Editing a minibinder against an E. coli tRNA methyltransferase

A loop histidine, met by both hydrophobic side chains and hydrogen bonds from the binder, marks this site on Escherichia coli tRNA/tmRNA (uracil-C(5))-methyltransferase. Every structure and binding outcome here is computed rather than measured.

Target sequence: MTPEHLPTEQYEAQLAEKVVRLQSMMAPFSDLVPEVFRSPVSHYRMRAEFRIWHDGDDLYHIIFDQQTKSRIRVDSFPAASELINQLMTAMIAGVRNNPVLRHKLFQIDYLTTLSNQAVVSLLYHKKLDDEWRQEAEALRDALRAQNLNVHLIGRATKTKIELDQDYIDERLPVAGKEMIYRQVENSFTQPNAAMNIQMLEWALDVTKGSKGDLLELYCGNGNFSLALARNFDRVLATEIAKPSVAAAQYNIAANHIDNVQIIRMAAEEFTQAMNGVREFNRLQGIDLKSYQCETIFVDPPRSGLDSETEKMVQAYPRILYISCNPETLCKNLETLSQTHKVERLALFDQFPYTHHMECGVLLTAK

Starting minibinder, 68 residues: MMKKLRTVEAKGHIFELWEDENDNIWVYVLEDGEWKLASRVELRLEPDGVIVEVFYDDEDIELPLYED

This is the structural model for those sequences.
């Protein structure tokens, strides 16, 4: 397999193998057959990053083979969005014969949305000056004349030149509503937008008819918090990373959502605050005891939940758990299954043609 | 043609960083008195500068591309 050719004819067979693997891992906890959510078989990645190689007058994208460490020329990348592939062609066409733009260019980063907007970053090992800006503005204008809706960024040592802006707004149709999520250059973004829609819709489905408030740990930019807000009276959500919290606050405003409260806090510290073990200045003005949370939602990092957080979530009648790592999910289920049963199980094919899988479980108190 | 940028000692090895006429970066490591071309050379932009990442001796070794 090469990066320019996806084995799309093998998609269903590979997905079936993931289903069997997940069922096998989950067997100690549940007999459920996973609900299976399919990705587009190609063009599913909303972002891609490529090194740039110079070969005389030629200039092209490369990646490195993980096994052989060899350079692989890539003129197209069918795993990436159609817009990324169009931009790969158009960017090389605009840069290859431009002495200013190609000079010491070593990487191009692409970030796109389903709403057909793009931020493209050019990374250099030289200083960027006014001549670069003028040539980059001409390139941007030429790309826009081709109906490629791009914002260009130049990056170099201690330098970031934004011709316009460093963000684009993703617009996702989620269960009949348009959700707006700002995607910021050089920050985390959901890698597979089509799968994100399905994950959000599944989360809405499994929480339909909920009463009271939602508690969410590891909320990121509010991806789930904002979508789930329509099923709950209020949402209280935590996230430790400053850029993620800032993005979540923007997204709350952009979607005109009035029942979500985001707190910049580690899940572990928040657990202590909810249990009354410690007081935190960050929580001034927030009446934690006023929240009536029957449901807790967690989307933890690959390491899963720590033991303190496991105990905390067991106090809730319903646990919604989205996992990027079925192994750590199963480790957590060794504890959680003592108090909760698996009511729903889903497999989300977030990373087609890889061994990785995203999964979801709804746990309800026995 | 090739322009030597710097010599760097890291993780007990001696490296030379070079730039070719096409602005590509090449890395050589001193091994038993001879310079050998490093197999994987990736560039990464950090706030303070460009870092050259080299896979050598089963380690990822980071070398600053430029002085100071």
């Amino acid at each position: 397999m090469t990066p320019e050719h996806l084995p799309t004819e093998q998609y269903e067979a590979q997905l079936a193998e993931k289903v069997v693997r997940l069922q096998s891992m989950m067997a100690p906890f549940s007999d459920l057959v996973p609900e299976v959510f399919r990705s587009p078989v190609s063009h599913y990645r909303m972002r891609a990053e490529f090194r740039i190689w110079h070969d005389g007058d030629d200039l092209y994208h490369i990646i490195f083979d993980q096994q052989t460490k060899s350079r692989i020329r890539v003129d197209s990348f069918p795993a990436a969005s159609e817009l990324i592939n169009q931009l790969m062609t158009a960017m090389i066409a605009g840069v290859r014969n431009n002495p200013v733009l190609r000079h010491k260019l070593f990487q191009i980063d692409y970030l796109t949305t389903l709403s057909n907007q793009a931020v493209v970053s050019l990374l250099y090992h030289k200083k960027l000056d006014d001549e670069w800006r003028q040539e980059a503005e001409a390139l941007r204008d030429a790309l826009r004349a081709q109906n490629l809706n791009v914002h260009l960024i130049g990056r170099a040592t201690k330098t970031k030149i934004e011709l316009d802006q460093d963000y684009i707004d993703e617009r996702l149709p989620v269960a009949g509503k348009e959700m707006i999520y700002r995607q910021v250059e050089n920050s985390f973004t959901q890698p597979n937008a089509a799968m994100n829609i399905q994950m959000l819709e599944w989360a809405l489905d499994v929480t339909k008819g909920s009463k009271g408030d939602l508690l969410e740990l590891y909320c990121g930019n509010g991806n789930f918090s904002l979508a789930l807000a329509r099923n709950f009276d209020r949402v209280l959500a935590t996230e430790i990373a400053k850029p993620s919290v800032a993005a979540a606050q923007y997204n709350i405003a952009a979607n005109h959502i009035d029942n979500v409260q985001i707190i910049r806090m580690a899940a572990e510290e928040f657990t202590q605050a909810m249990n009354g073990v410690r007081e935190f200045n960050r929580l001034q003005g927030i009446d934690l005891k006023s929240y009536q949370c029957e449901t807790i939602f967690v989307d933890p990092p690959r390491s899963g939940l720590d033991s303190e957080t496991e105990k905390m979530v067991q106090a809730y009648p319903r646990i919604l758990y989205i996992s990027c790592n079925p192994e750590t999910l199963c480790k957590n289920l060794e504890t959680l299954s003592q108090t909760h049963k698996v009511e729903r199980l889903a497999l989300f094919d977030q990373f087609p043609y890889t061994h990785h899988m995203e999964c979801g479980v709804l746990l309800t108190a026995k | 043609m090739m322009k030597k940028l710097r010599t760097v000692e890291a993780k007990g090895h001696i490296f030379e960083l070079w730039e070719d006429e096409n602005d590509n970066i090449w890395v050589y490591v001193l091994e038993d008195g001879e310079w050998k071309l490093a197999s994987r050379v990736e560039l990464r932009l950090e706030p303070d500068g460009v870092i050259v990442e080299v896979f050598y001796d089963d380690e990822d070794i980071e070398l600053p591309l430029y002085e100071d």

That histidine is the target's His125, covered at the start by binder residues Ile25, Leu43, Val50 and Leu65. Each trial is compared with the parent, meaning the best design so far, and all edits are in the binder.

Asn24Tyr is predicted to weaken binding and is dropped. Asn24, on strand 3, lies against target Trp53 and His54 and hydrogen-bonds to the His54 backbone. The tyrosine variant cannot be placed reliably, perhaps because a large ring cannot reproduce the short amide's bond.

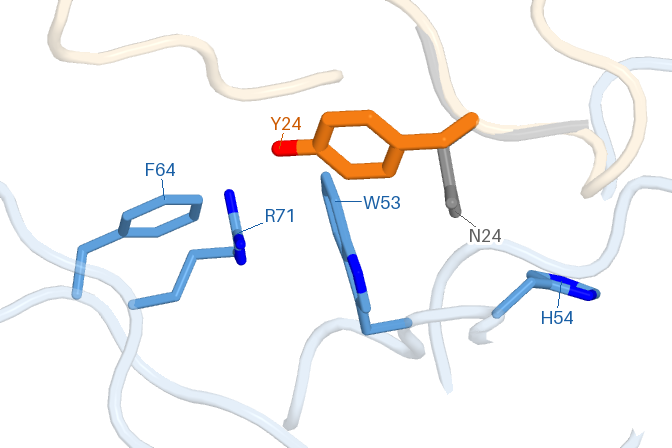
Asn24Tyr overlaid on the parent's pose near target Trp53 and His54, with the old side chain gray, the new one orange and target residues blue. The close-ups each come from a single predicted structure, whose polar contacts are dashed; the text counts only contacts that most of the models share.

Val50Lys also makes the design less likely to bind, by the model, so valine stays. Val50, on strand 6, rests against target His125, whereas the lysine variant has no dependable placement. A long, charged side chain probably pays too much to shed its water here.

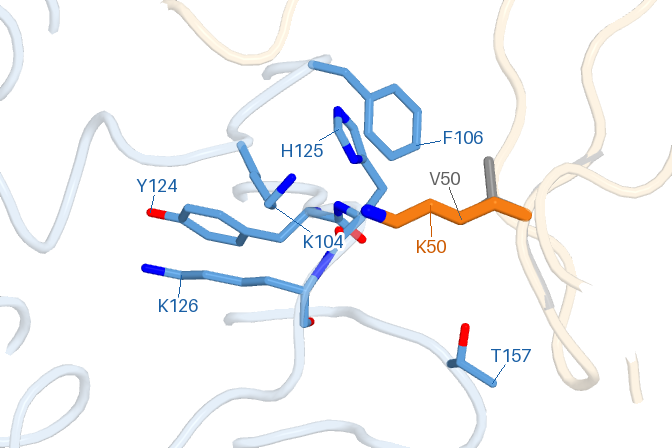
Val50Lys overlaid on the parent's pose, near target Lys104, Phe106 and His125.

Leu43Pro is predicted to strengthen binding greatly and gives the new parent. Leucine, on strand 5, contacts target Phe106 and His125. Proline keeps the Phe106 contact, gives up His125 and gains a hydrogen bond from its backbone to target Arg51. Its ring may hold the backbone in a shape suited to accepting that bond. Elsewhere, binder Asp23 gains a salt bridge to target Lys104, and binder Pro47 loses its backbone bond to target Lys158.

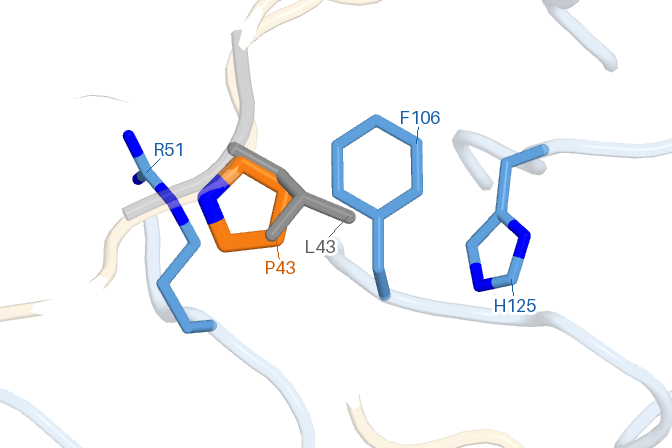
Leu43Pro with target Arg51, Phe106 and His125.

With Asp23Ser, predicted binding weakens sharply, and the edit is discarded. Asp23, on strand 3, sits against target Lys104, pairs with its charge and bonds through its own backbone to target His125. The serine variant's placement is uncertain. Serine is shorter and neutral, so losing the salt bridge is a likely cause.

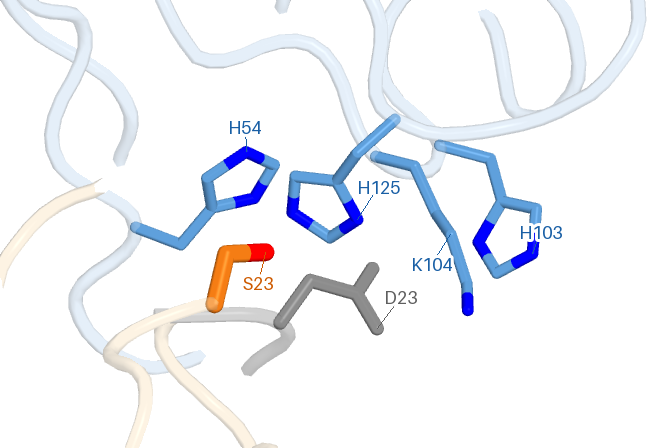
Asp23Ser with target His103, Lys104 and His125.

Val50Ile/Phe55Trp is more likely to bind, by the model, and both edits carry forward. These strand 6 positions keep their target partners, Phe106 and His125 for residue 50 and Lys69 for residue 55. Larger side chains of similar character may cover those surfaces more fully, but neither edit can be credited alone.

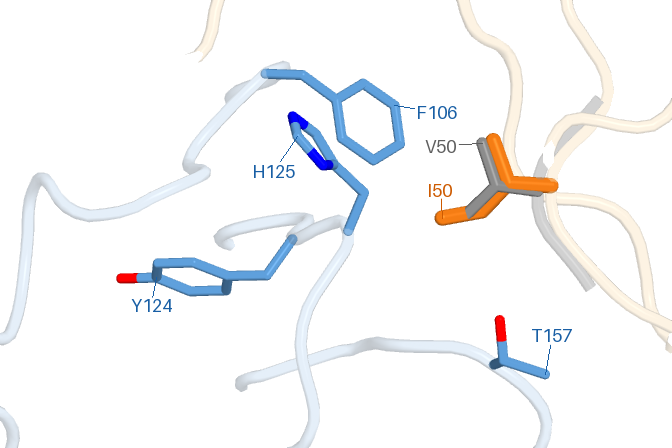
Val50Ile with target Phe106, Tyr124, His125 and Thr157.

Ser39Gln strengthens predicted binding and joins the parent. The loop serine only grazes target Lys69, while glutamine lies against it, presumably thanks to its longer reach. Binder Asp23 also picks up a hydrogen bond to target His103, so the benefit may not be entirely local.

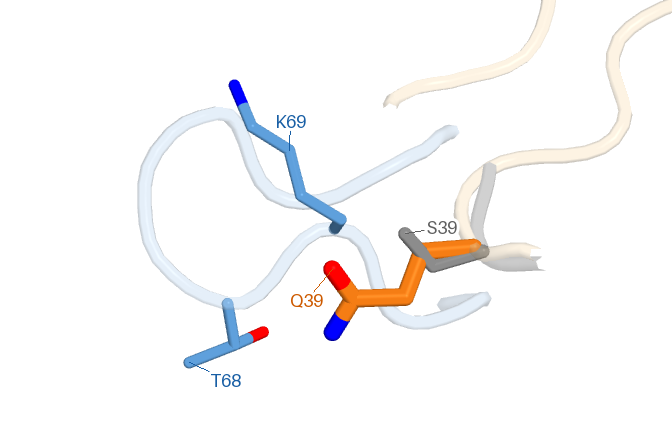
Ser39Gln with target Thr68 and Lys69.

Ile50Asn leaves the design far less likely to bind, by the model, and isoleucine is retained. Isoleucine contacts target Phe106 and His125. Asparagine stays against His125 and hydrogen-bonds to it and to target Thr157, but loses Phe106. Binder Asn22 gains a bond to the backbone of target Gly56, while binder Asp23 loses its hydrogen bonds to target Lys104 and His125. Together with the lysine result, this suggests that position 50 needs hydrophobic packing, which new polar bonds do not replace.

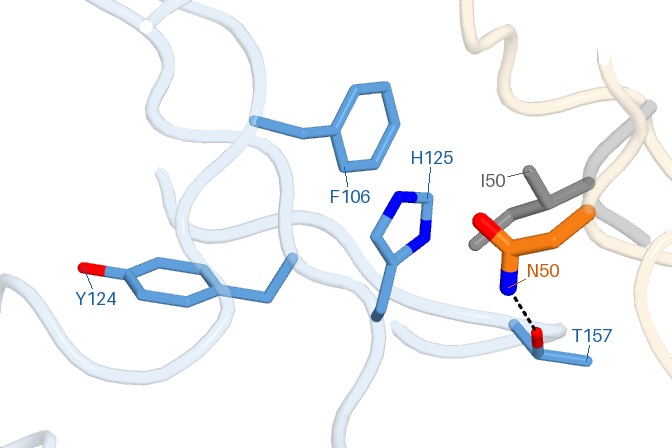
Ile50Asn with target Phe106, His125 and Thr157.

Asn22His leaves predicted binding about the same, so the parent stands. Both loop residues lean on target His54 and bond to it through their backbone. Histidine also touches target Gly56, with no evident benefit.

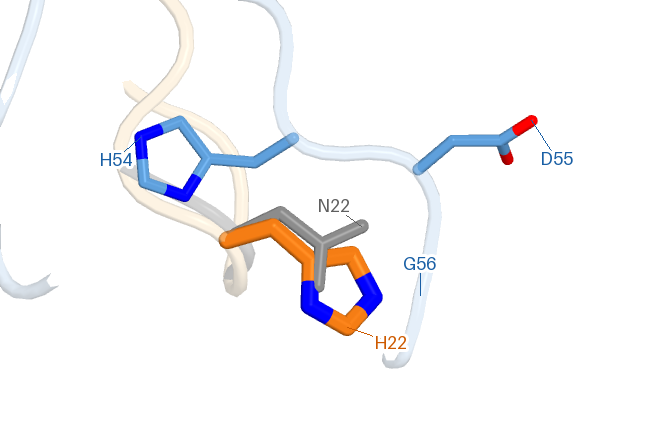
Asn22His with target His54, Asp55 and Gly56.

Asn24Ile/Pro43Trp is predicted to weaken binding severely, and neither edit is kept. The model finds no convincing arrangement for this variant. Isoleucine cannot make Asn24's side-chain bond to target His54, and tryptophan puts a bulky group where proline meets target Arg51 and Phe106. Either edit, or both, could be responsible.

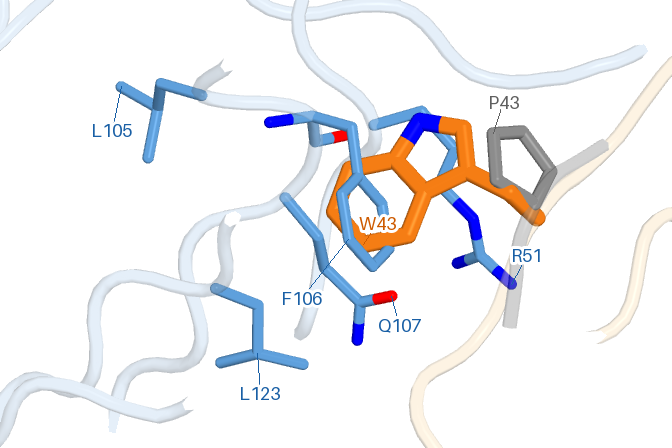
Pro43Trp overlaid on the parent's pose, near target Arg51, Phe106 and Gln107.

Asn22Ile is much less likely to bind, by the model, and is set aside. Asn22's contacts with target His54 give way to an uncertain placement. Since histidine is tolerated here, the loop may need a polar residue, or may adopt its shape poorly with a side chain that branches next to the backbone.

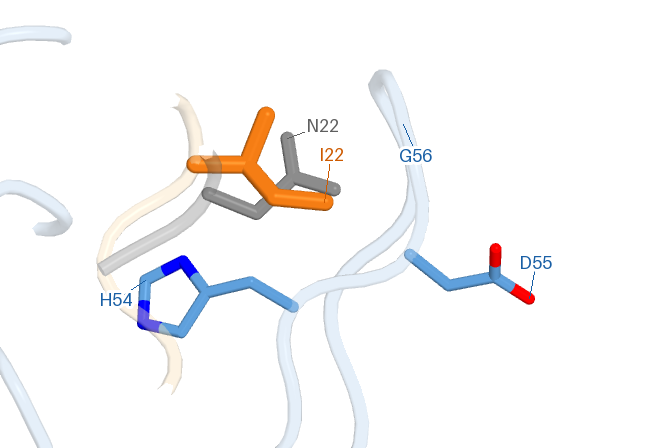
Asn22Ile with target His54, Asp55 and Gly56.

Glu19Gln/Arg44Glu greatly weakens predicted binding, leaving the parent in place. Glu19, on strand 2, forms a salt bridge with target Lys104, while Arg44, on strand 5, only brushes target Arg51 and Phe106. The variant has no trustworthy bound structure. Neutralizing Glu19 is a plausible cause, but its effect cannot be separated from the charge reversal at 44.

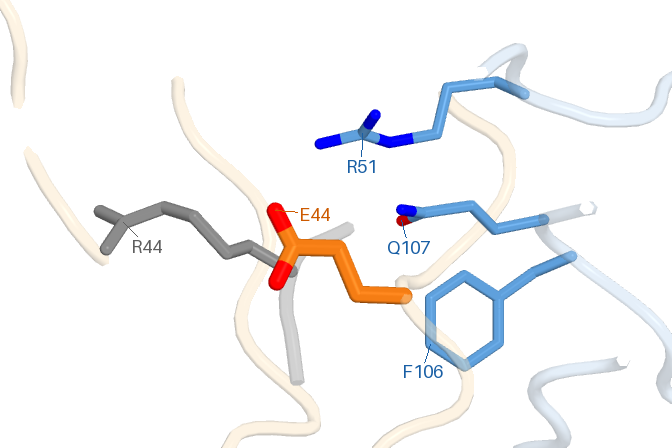
Arg44Glu overlaid on the parent's pose, near target Arg51, Phe106 and Gln107.

Val41Ala is predicted to strengthen binding and is carried forward. Either residue at this loop position makes only glancing contact with target Phe64. Binder Asp23 loses its bond to target His103 and its salt bridge to target Lys104, and binder Arg40 comes away from target Lys69. These contacts do not explain the gain, and they caution against reading Asp23's value as that salt bridge alone.

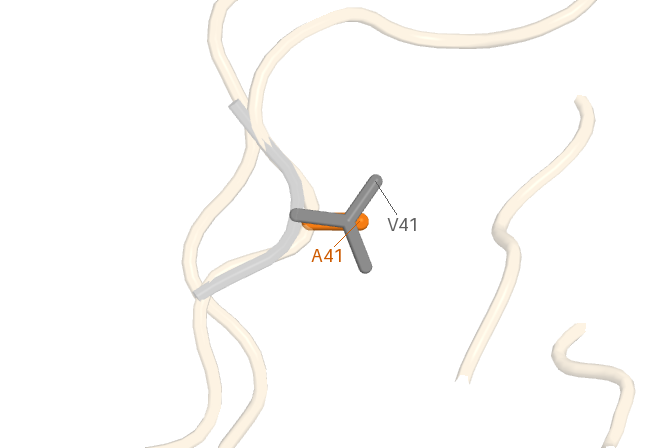
Val41Ala, with no target residue near enough to draw.

Asp48Lys makes no appreciable difference to predicted binding and is not adopted. Both side chains merely skim target Thr157 and Lys158 from a loop, which may be why reversing the charge matters so little.

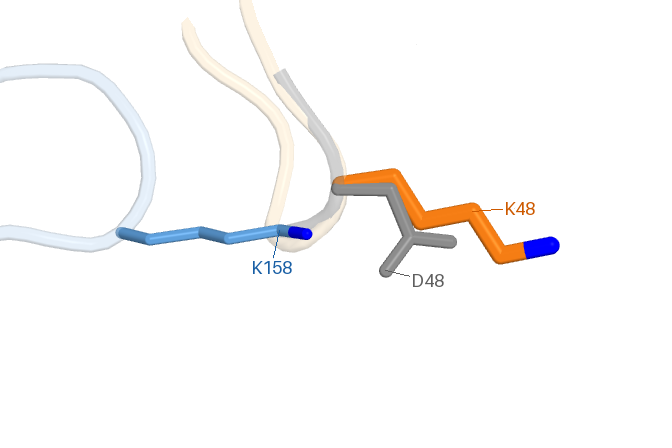
Asp48Lys with target Lys158.

With Glu53Asn, the design is far less likely to bind, by the model, so glutamate stays. Glu53, on strand 6, has no consistent target contact, and the variant cannot be placed with confidence. The interface offers no explanation, though an effect on the binder's own fold is possible.

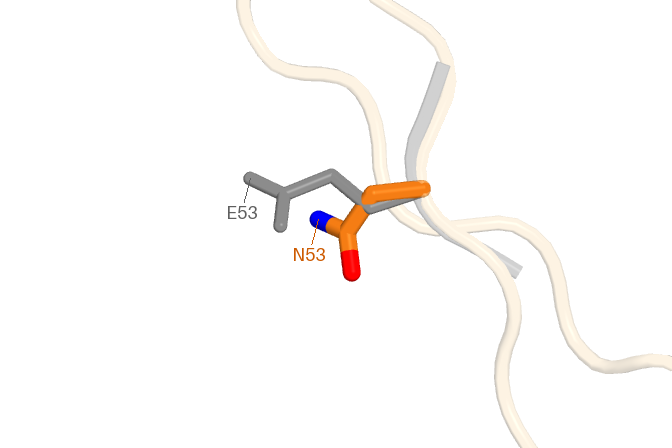
Glu53Asn overlaid on the parent's pose, with no target residue near enough to draw.

The best design overall carries Ser39Gln/Val41Ala/Leu43Pro/Val50Ile/Phe55Trp. Its interface is confidently modelled, and it is predicted to be far more likely to bind than the start.

Final sequence: MMKKLRTVEAKGHIFELWEDENDNIWVYVLEDGEWKLAQRAEPRLEPDGIIVEVWYDDEDIELPLYED

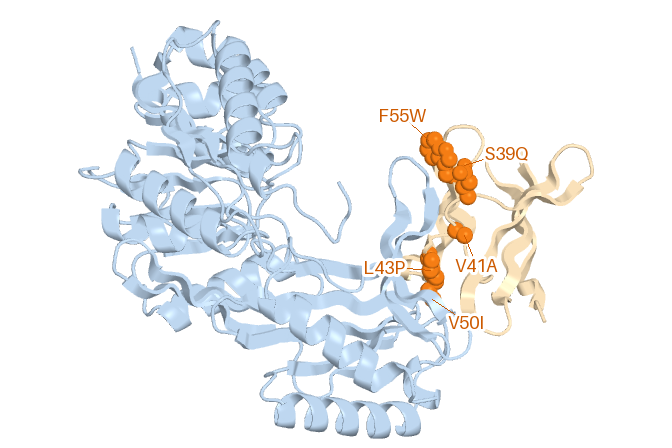
The final complex, with the target pale blue, the binder pale orange and side chains that differ from the start as orange spheres.

For this target, the predictions favor compact hydrophobic residues around its Phe106 and His125: isoleucine at binder position 50, and proline at 43 with its backbone bonded to target Arg51. Binder Leu45, never edited, extends the packing to target Leu123, Arg155 and Ala156. Near target Lys104 they favor keeping the binder's Asp23 and probably Glu19. Along target Trp53 and His54 they favor asparagine at binder position 24, and asparagine or histidine at 22. Target Lys69 suits glutamine at 39 and accommodates a large aromatic at 55, although tryptophan is tested only alongside Ile50.

In the binder, the predictions argue against polar or charged residues at 50, serine at 23, tyrosine at 24 and isoleucine at 22. They also favor alanine at 41 and keeping Glu53, so a position with little target contact is not necessarily free to change.